Mutating an antibody Fv against glutathione S-transferase GST-6.0

The target, GST-6.0 from Gammaproteobacteria: MKLYYSSGACSLAPHIILAECGEKYTLEKVDLQNKKTESGKDFLLINMKGYVPALELNNKEILTEVGVILQYIAHQHPAAQLVAESNSFEHYKMLEWLSFISSEIHKNFGSLFAPQIPETYVEMIKAKINNRLKVLEQALEGKQYLFANRFTILDAYLFTVLRWAHHLKIPVENFAAVTDYFSRIKERPSVKQAMQEEGLIKP

The starting Fv: VH: EVQLQQSGAELVKPGASVKLSCTASGFTSIAYYAHWVKQRPEQGLEWIGRILPANGEIKYDPKFQGKATITADTSSNSAYLQLSSLTSEDTAVYYCSREDIISSREYWGQGTLVTVSA VL: DIQMTQSPSSLSASLGGKVTITCKASQDIFKYLAWYQHKPGKGPRLLIHYGSESQPGIPSRFSGSGSGRDYSFSISNLEPEDIATYYCLQDKEGYTFGGGTKLEIK

The two are predicted to dock like this:
Amino acid sequence: MKLYYSSGACSLAPHIILAECGEKYTLEKVDLQNKKTESGKDFLLINMKGYVPALELNNKEILTEVGVILQYIAHQHPAAQLVAESNSFEHYKMLEWLSFISSEIHKNFGSLFAPQIPETYVEMIKAKINNRLKVLEQALEGKQYLFANRFTILDAYLFTVLRWAHHLKIPVENFAAVTDYFSRIKERPSVKQAMQEEGLIKP
Amino acid sequence: EVQLQQSGAELVKPGASVKLSCTASGFTSIAYYAHWVKQRPEQGLEWIGRILPANGEIKYDPKFQGKATITADTSSNSAYLQLSSLTSEDTAVYYCSREDIISSREYWGQGTLVTVSA
Amino acid sequence: DIQMTQSPSSLSASLGGKVTITCKASQDIFKYLAWYQHKPGKGPRLLIHYGSESQPGIPSRFSGSGSGRDYSFSISNLEPEDIATYYCLQDKEGYTFGGGTKLEIK
């Protein structure tokens, strides 16, 4: 499999899962300013939406969208227990969290980069993110992982979006359970491997 | 390799204006702050302000409000600092930097000397 | 307005030695503190961010610690290339540099 990525972007989530399950993968960096891959290809021909991640399968088919890619990779490695059994009630409870992370956290961080956004909307978006962190604080209280007391695709995605809070001055320090959780997931071997491969931390 | 190239030294008269430039090469992120920093002779570093080019958000240190104007041009991968109503207090080296919000990497230009001389 | 008090203003040390520089903020900055190295004729170089997190490519002999209002930066096994001025920077609210510490090797 080939993962199209940008250092520290939401593509880090599927990168972590590829490393966690021991999948064979290659990486291709995307210049998001010029919409070019590092091999010189027009990225818009790979994903017309112009976003990373994009996952090229061995048969050359392309999957896009973080949540879709995470589930696809996880279902290829059921022994790793990164996703619940398809069509089970537990799987739908995971999809609830996946949708929440995508629409309530990831999307709100992305909106802070919208062209010519009014300052009042920036403050409203930051307040909304802060309110969603309160939900996560309650959900993570007394837990090591977001779901099912084990590392799953949800933790890879949540870790990835939480990394952005520091540089956007979202006051994560007000949320002890979220902070402890982030520090714990950061030390996982698959997370370190993915971050090292993206140049985010030292080897 | 990421490089920030700043415009050349400026010798200007009091009361004039000057516009400095900072152009990035090898920089691929769209989520970044472009910063400007001042250093007067034999003095420390002072933060002037920053711009987030993706959305146009700008923040200045209060000391530079009205003195400095920061702009960006994403098509040329450049940021600019304009200084107005120059005085001898504006004689300094001016640095640009880019803070990549997503990767936490930071890059700096070589500095531009502005000399305000009657 | 967050003020930063950096100490000492200058420092002299021997090769192979260890030095420590401190910064105190006027209020809690929640580890939003960075350490920079600045050499004449070059742009500043970010060494440490978020109180203690090293940038990629920075030697392990550079370290940072602290919380709340009180932060420290240390260089162990001093080398000649460490001759520079060092600055802390808070970025909790706005951006404020410390006054700087000029390091000399004797």
């Amino acid at each position: 499999m080939k993962l199209y990525y940008s250092s520290g972007a939401c593509s880090l989530a599927p990168h972590i899962i590829l490393a966690e399950c021991g999948e064979k993968y290659t990486l291709e960096k995307v210049d998001l300013q010029n919409k070019k891959t590092e091999s010189g290809k027009d990225f818009l021909l790979i994903n017309m939406k112009g976003y990373v991640p994009a996952l090229e399968l061995n048969n050359k088919e392309i999957l896009t969208e973080v949540g879709v890619i995470l589930q696809y990779i996880a279902h290829q490695h059921p022994a790793a227990q990164l996703v619940a059994e398809s069509n089970s009630f537990e799987h739908y409870k995971m999809l609830e969290w996946l949708s929440f992370i995508s629409s309530e956290i990831h999307k709100n961080f992305g909106s802070l980069f919208a062209p010519q956004i009014p300052e009042t909307y920036v403050e409203m978006i930051k307040a909304k993110i802060n309110n969603r962190l309160k939900v996560l604080e309650q959900a993570l209280e007394g837990k090591q992982y977001l779901f099912a007391n084990r590392f799953t695709i949800l933790d890879a995605y949540l870790f990835t979006v939480l990394r952005w809070a520091h540089h956007l001055k979202i006051p994560v320090e007000n949320f002890a359970a979220v902070t402890d959780y982030f520090s714990r997931i950061k030390e996982r071997p698959s997370v370190k491997q993915a971050m090292q491969e993206e140049g985010l931390i030292k080897p | 390799e990421v490089q920030l190239q700043q415009s050349g030294a400026e010798l200007v008269k009091p009361g004039a204006s000057v516009k400095l430039s900072c152009t990035a090469s090898g920089f691929t992120s769209i989520a970044y702050y472009a910063h400007w920093v001042k250093q007067r002779p034999e003095q420390g570093l002072e933060w002037i302000g920053r711009i987030l080019p993706a959305n146009g958000e700008i923040k200045y240190d209060p000391k530079f409000q009205g003195k400095a104007t920061i702009t960006a041009d994403t098509s040329s991968n450049s940021a600019y600092l304009q200084l107005s109503s120059l005085t001898s207090e504006d004689t300094a080296v001016y640095y640009c930097s880019r803070e990549d919000i997503i990767s936490s990497r930071e890059y700096w230009g070589q500095g531009t000397l502005v000399t305000v001389s009657a | 307005d967050i003020q930063m008090t950096q100490s000492p203003s200058s420092l002299s040390a021997s090769l192979g030695g260890k030095v420590t520089i401190t910064c105190k903020a006027s209020q809690d900055i929640f580890k939003y503190l960075a350490w920079y190295q600045h050499k004449p004729g070059k742009g500043p170089r970010l060494l440490i961010h978020y109180g203690s997190e090293s940038q990629p490519g920075i030697p392990s002999r550079f370290s940072g610690s602290g919380s709340g209002r009180d932060y420290s930066f240390s260089i162990s096994n001093l080398e000649p290339e460490d001759i520079a001025t060092y600055y802390c920077l808070q970025d909790k609210e706005g951006y404020t540099f410390g006054g700087g510490t000029k390091l000399e090797i004797k």

Every structure and outcome here reflects a computer model's view of the interface, and none is a lab result. Numbering runs sequentially along each chain, without an antibody numbering scheme. Target residues are written bare, and binder residues are marked heavy or light.

The site combined helices and loops. Heavy CDR1 lay along D31 to Q33, and heavy CDR2 met L112, F113, Q116 and I117. Heavy CDR3 reached G8, A9, R163, W164, H167 and L168, while the light chain covered H166, K169, E173, K186 and K202. Each variant was compared with the parent, meaning the best design up to that point.

1. Heavy N55→S, heavy R105→P and light F30→H together gave what was probably a much worse binder. In the parent, heavy N55 hydrogen bonded to the backbones of L112 and Q116 and lay against F113 and I117. Heavy R105 bonded to the backbone of G199, and light F30 rested on E173. The variant had no reliable docked structure. Proline cannot donate arginine's hydrogen bond and may have distorted CDR3, but no mutation could be singled out.

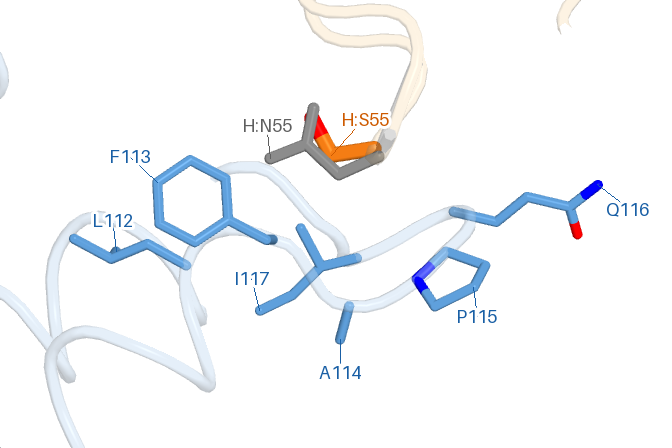
Heavy N55→S near L112 to I117, with the variant laid onto the parent's pose, the old side chain gray, the new one orange and target residues blue. Dashes in these pictures mark polar contacts in a single prediction; the description keeps to bonds found in a majority of the models.

2. With heavy A54→M, heavy N55→I and heavy R105→Q in place, the binder was predicted to fall far short of the parent. Heavy A54 had sat against F113, and the model could no longer place the Fv with confidence. Two larger hydrophobic side chains may have crowded that patch, and glutamine may have been too short to reach G199.

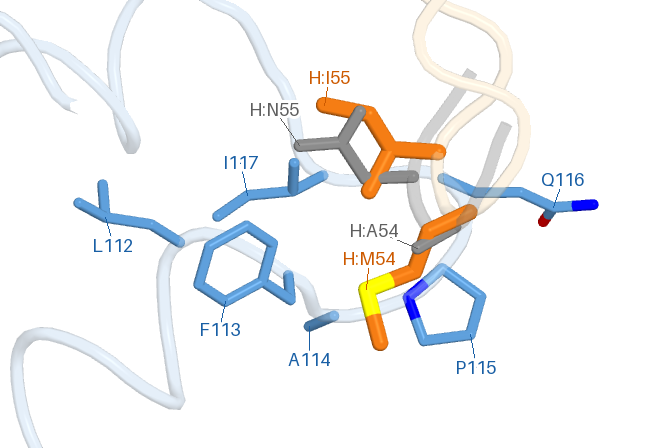
Heavy N55→I and heavy A54→M beside target residues L112 to I117.

3. As a result of heavy A54→F, predicted affinity dropped sharply. Alanine's methyl group had touched F113, whereas phenylalanine left no convincing binding mode. Pairing aromatic rings is often favorable, but there was presumably no room for a rigid ring at this spot.

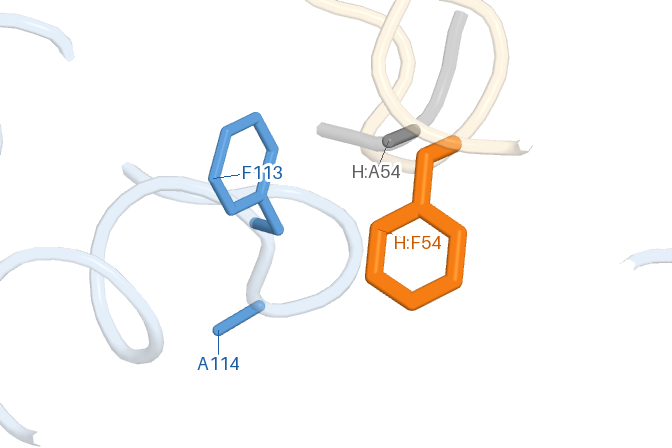
Heavy A54→F beside F113 and A114.

4. Heavy T28→S, heavy I101→K and light Y50→H were expected to lower affinity greatly. The original residues had packed against D31, the F113/H167/L168 cluster and H166, respectively, and the variant did not settle into a dependable pose. Lysine is my main suspect, since it would put a charge in largely nonpolar surroundings, though it was never tested alone.

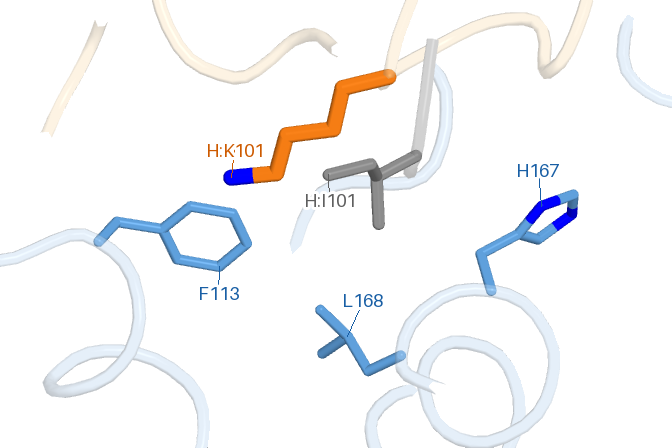
Heavy I101→K near F113, H167 and L168, with the variant laid onto the parent's pose.

5. Heavy S103→L made for what was probably a far weaker binder. The serine had only grazed S7, R163 and L200, yet with leucine the docking became uncertain. I would infer a tight space at the tip of CDR3. A residue can make little contact and still need to be small.

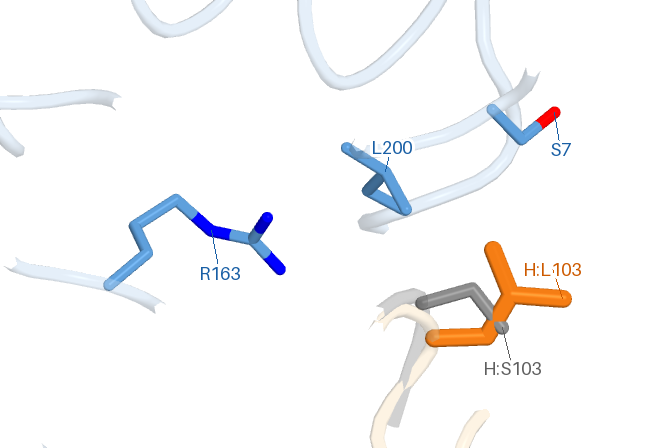
Heavy S103→L among S7, R163 and L200.

6. Carrying heavy A54→E, heavy I102→F and light F30→Y, the binder was predicted to outperform the parent, and it became the new parent. Heavy E54 still touched F113, so that position could accept a longer side chain, perhaps because glutamate can bend toward solvent. Heavy F102 kept isoleucine's contacts with G8, A9 and W164 and the backbone hydrogen bond to R163. Light Y30 lost steady contact with E173. Elsewhere, heavy N77 gained a hydrogen bond to Q33, heavy E99 met H167, and light D91 added a backbone bond to K169. A ring might fill the space beside W164 better, but the credit belonged to the whole set.

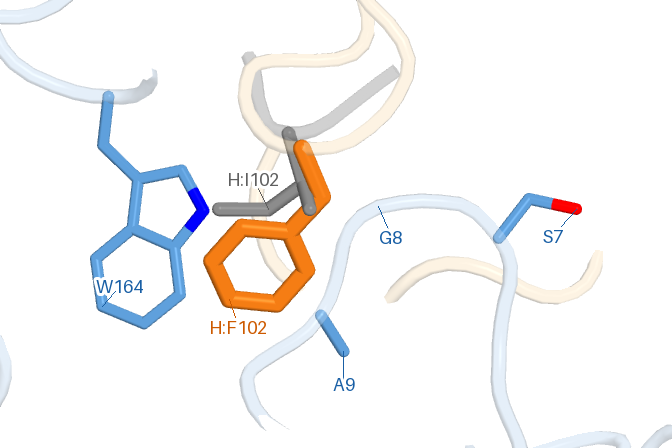
Heavy I102→F beside S7, G8, A9 and W164.

7. Following light Q55→E, modelled affinity decreased. Neither side chain touched the target consistently. The neighboring light P56 lost its packing on I201, while heavy N55 picked up P115. The added charge may have shifted light CDR2, but the contacts did not clearly explain the result.

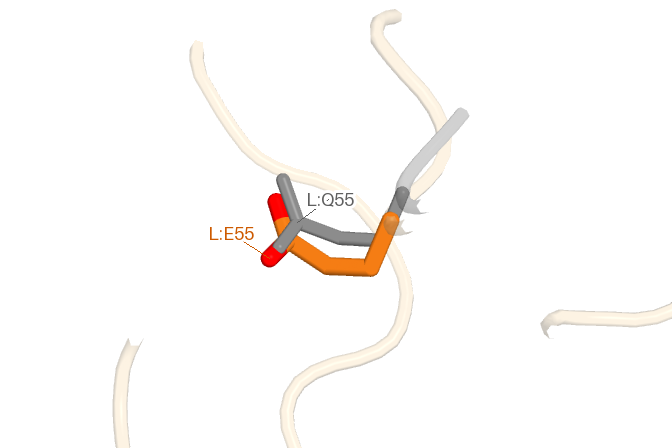
Light Q55→E, with no target residue close enough to be drawn.

8. Heavy N55→V, heavy S104→H and light P56→R were expected to weaken binding severely. No trustworthy complex emerged. In the parent, heavy N55 had gripped the L112 to I117 stretch, heavy S104 had hydrogen bonded to H167, and light P56 had lain against L200 and I201. Valine has no polar group, histidine could crowd H167, and arginine is a poor match for an aliphatic patch, so any of them might have contributed.

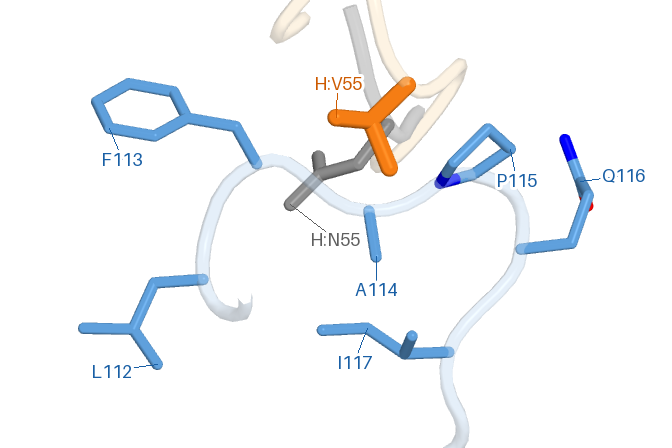
Heavy N55→V beside target residues L112 to I117.

9. Light K31→Y gave what was probably a better binder, and it was carried forward. Lysine had made no steady contact, and tyrosine only brushed H166. Far from the mutation, heavy T28 gained a backbone hydrogen bond with Q33. Removing a positive charge near a surface bearing K169 may have helped, but such slight contact left the gain largely unexplained.

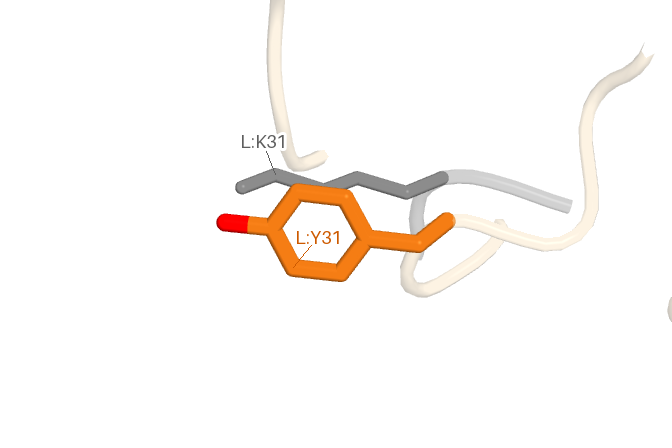
Light K31→Y, with no target residue near enough to be shown.

10. With light S54→P in place, the binder was predicted to roughly match the parent, which was retained. Serine's faint contact with K202 disappeared with proline, suggesting that it had contributed little.

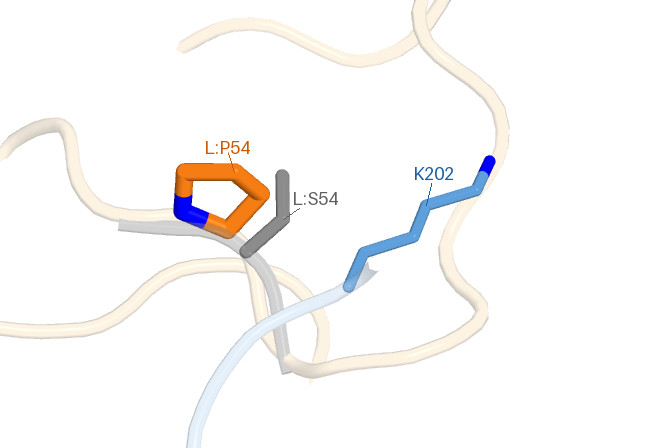
Light S54→P near K202.

11. As a result of heavy N55→W, heavy R98→K and light Y30→I, computed affinity fell steeply. Tryptophan lay across F113, A114 and P115, but gave up the bonds to L112 and Q116 and the contact with I117. Heavy E54 came off F113, heavy T28 lost its bond with Q33, and heavy K98 lacked arginine's marginal contact there. Light I30 touched E173, as light Y30 had in this parent. Light Y32 lost its hydrogen bond to E173 and met K169, while light Y50 gained a bond to E173. The large indole may have displaced heavy CDR2, although the other mutations clouded that reading.

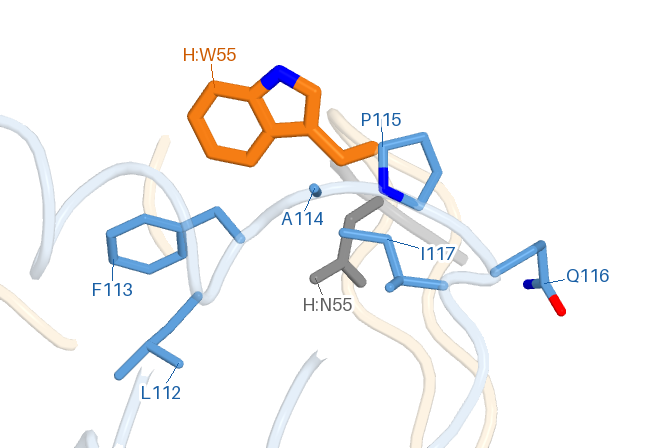
Heavy N55→W beside target residues L112 to I117.

12. Heavy F102→P, heavy S103→A and light K92→R were expected to reduce affinity. Proline kept G8 and the backbone bond to R163 but no longer reached A9 or W164. Heavy A103 still touched S7, and light R92 preserved the salt bridge with E173. Heavy CDR1 also rearranged: heavy F27 settled against K29 to D31, heavy T28 let go of D31 and Q33, and heavy N77 lost its bond to Q33. The missing hydrophobic bulk at heavy 102 seemed the likeliest cause.

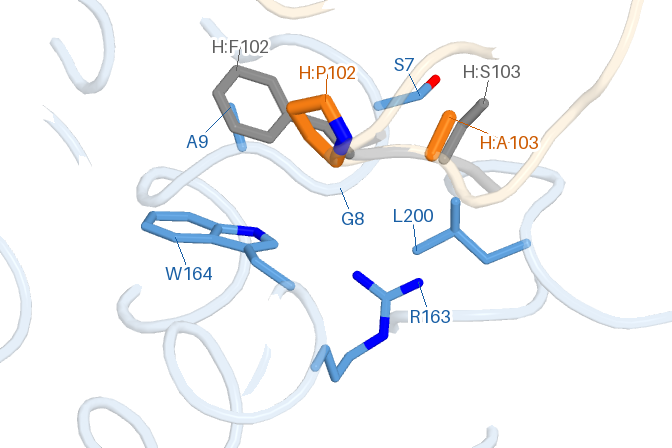
Heavy F102→P and heavy S103→A among S7, G8, A9, R163, W164 and L200.

13. Heavy Y32→H yielded what was probably a much poorer binder. Both rings only skimmed Q33, but heavy T28 and heavy I30 lost their hold on that residue, and heavy N55 lost its backbone bond with Q116. A new salt bridge from heavy E57 to K126 and packing of heavy F102 on F113 did not compensate. The tyrosine may have supported the shape of CDR1 in a way that the smaller, more polar histidine could not.

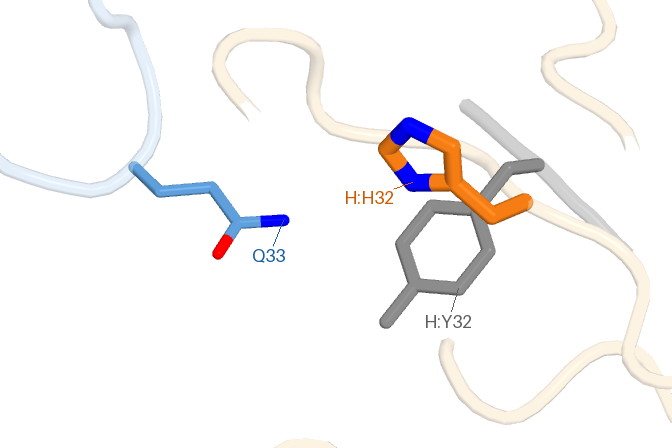
Heavy Y32→H near Q33.

14. With heavy N55→S alone, the binder was predicted to beat the parent, and the mutation was kept. Serine stayed against F113 and I117 without the hydrogen bonds to L112 and Q116. Heavy E54 left F113, and heavy I101 gained contact with W164. A smaller residue may have let the loops seat more comfortably. The same mutation had been part of variant 1, so that loss probably reflected its companions or the different parent.

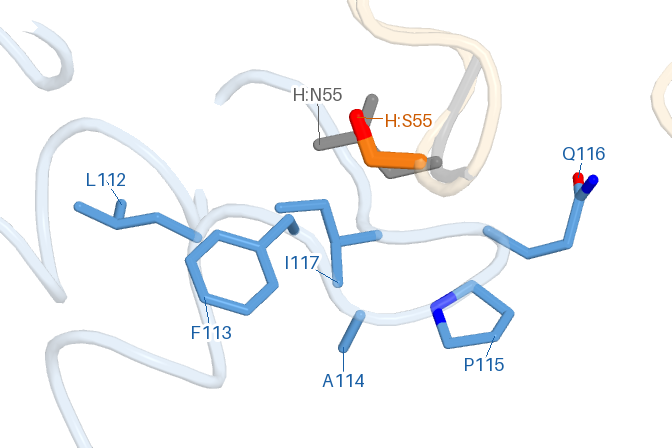
Heavy N55→S beside target residues L112 to I117.

Variant 14 was the best design overall, with a confidently modelled interface and far better predicted binding than the start. It carried heavy A54→E, heavy N55→S, heavy I102→F, light F30→Y and light K31→Y.

The final Fv: VH: EVQLQQSGAELVKPGASVKLSCTASGFTSIAYYAHWVKQRPEQGLEWIGRILPESGEIKYDPKFQGKATITADTSSNSAYLQLSSLTSEDTAVYYCSREDIFSSREYWGQGTLVTVSA VL: DIQMTQSPSSLSASLGGKVTITCKASQDIYYYLAWYQHKPGKGPRLLIHYGSESQPGIPSRFSGSGSGRDYSFSISNLEPEDIATYYCLQDKEGYTFGGGTKLEIK

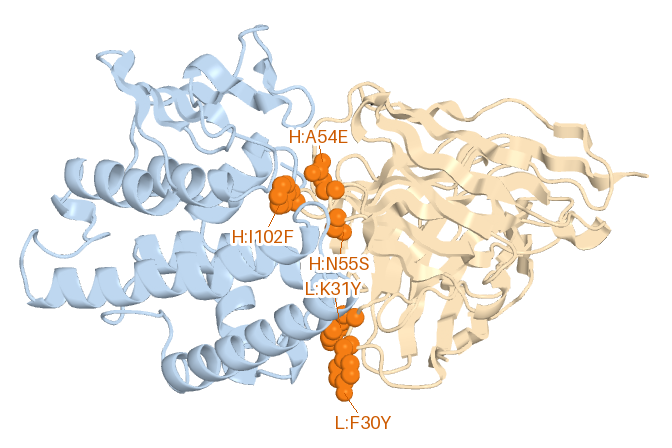
The whole final complex, with the target pale blue, the binder pale orange and side chains that differ from the start as orange spheres.

For this target, the predictions favor a hydrophobic CDR3 tip, with heavy I101 against W164, H167 and L168, and heavy F102 against G8, A9, F113 and W164. Small serines suit heavy 103 and heavy 55, the latter beside F113 and I117. Around that core, the modelled interface uses hydrogen bonds to H167 from heavy E99, heavy S104 and light Y50, and to G199 from heavy R105. Acidic light D91 and light E53 pair with K169 and K186, while heavy CDR1 holds D31 to Q33. Tyrosine is preferred at heavy 32 and light 31, despite little direct contact.

The clearest things to avoid are phenylalanine at heavy 54, leucine at heavy 103, histidine at heavy 32 and, less severely, glutamate at light 55. Hydrophobic residues at heavy 55, lysine at heavy 101, proline at heavy 102 and replacements for heavy R105 also look unfavorable, but each was tested only alongside other mutations.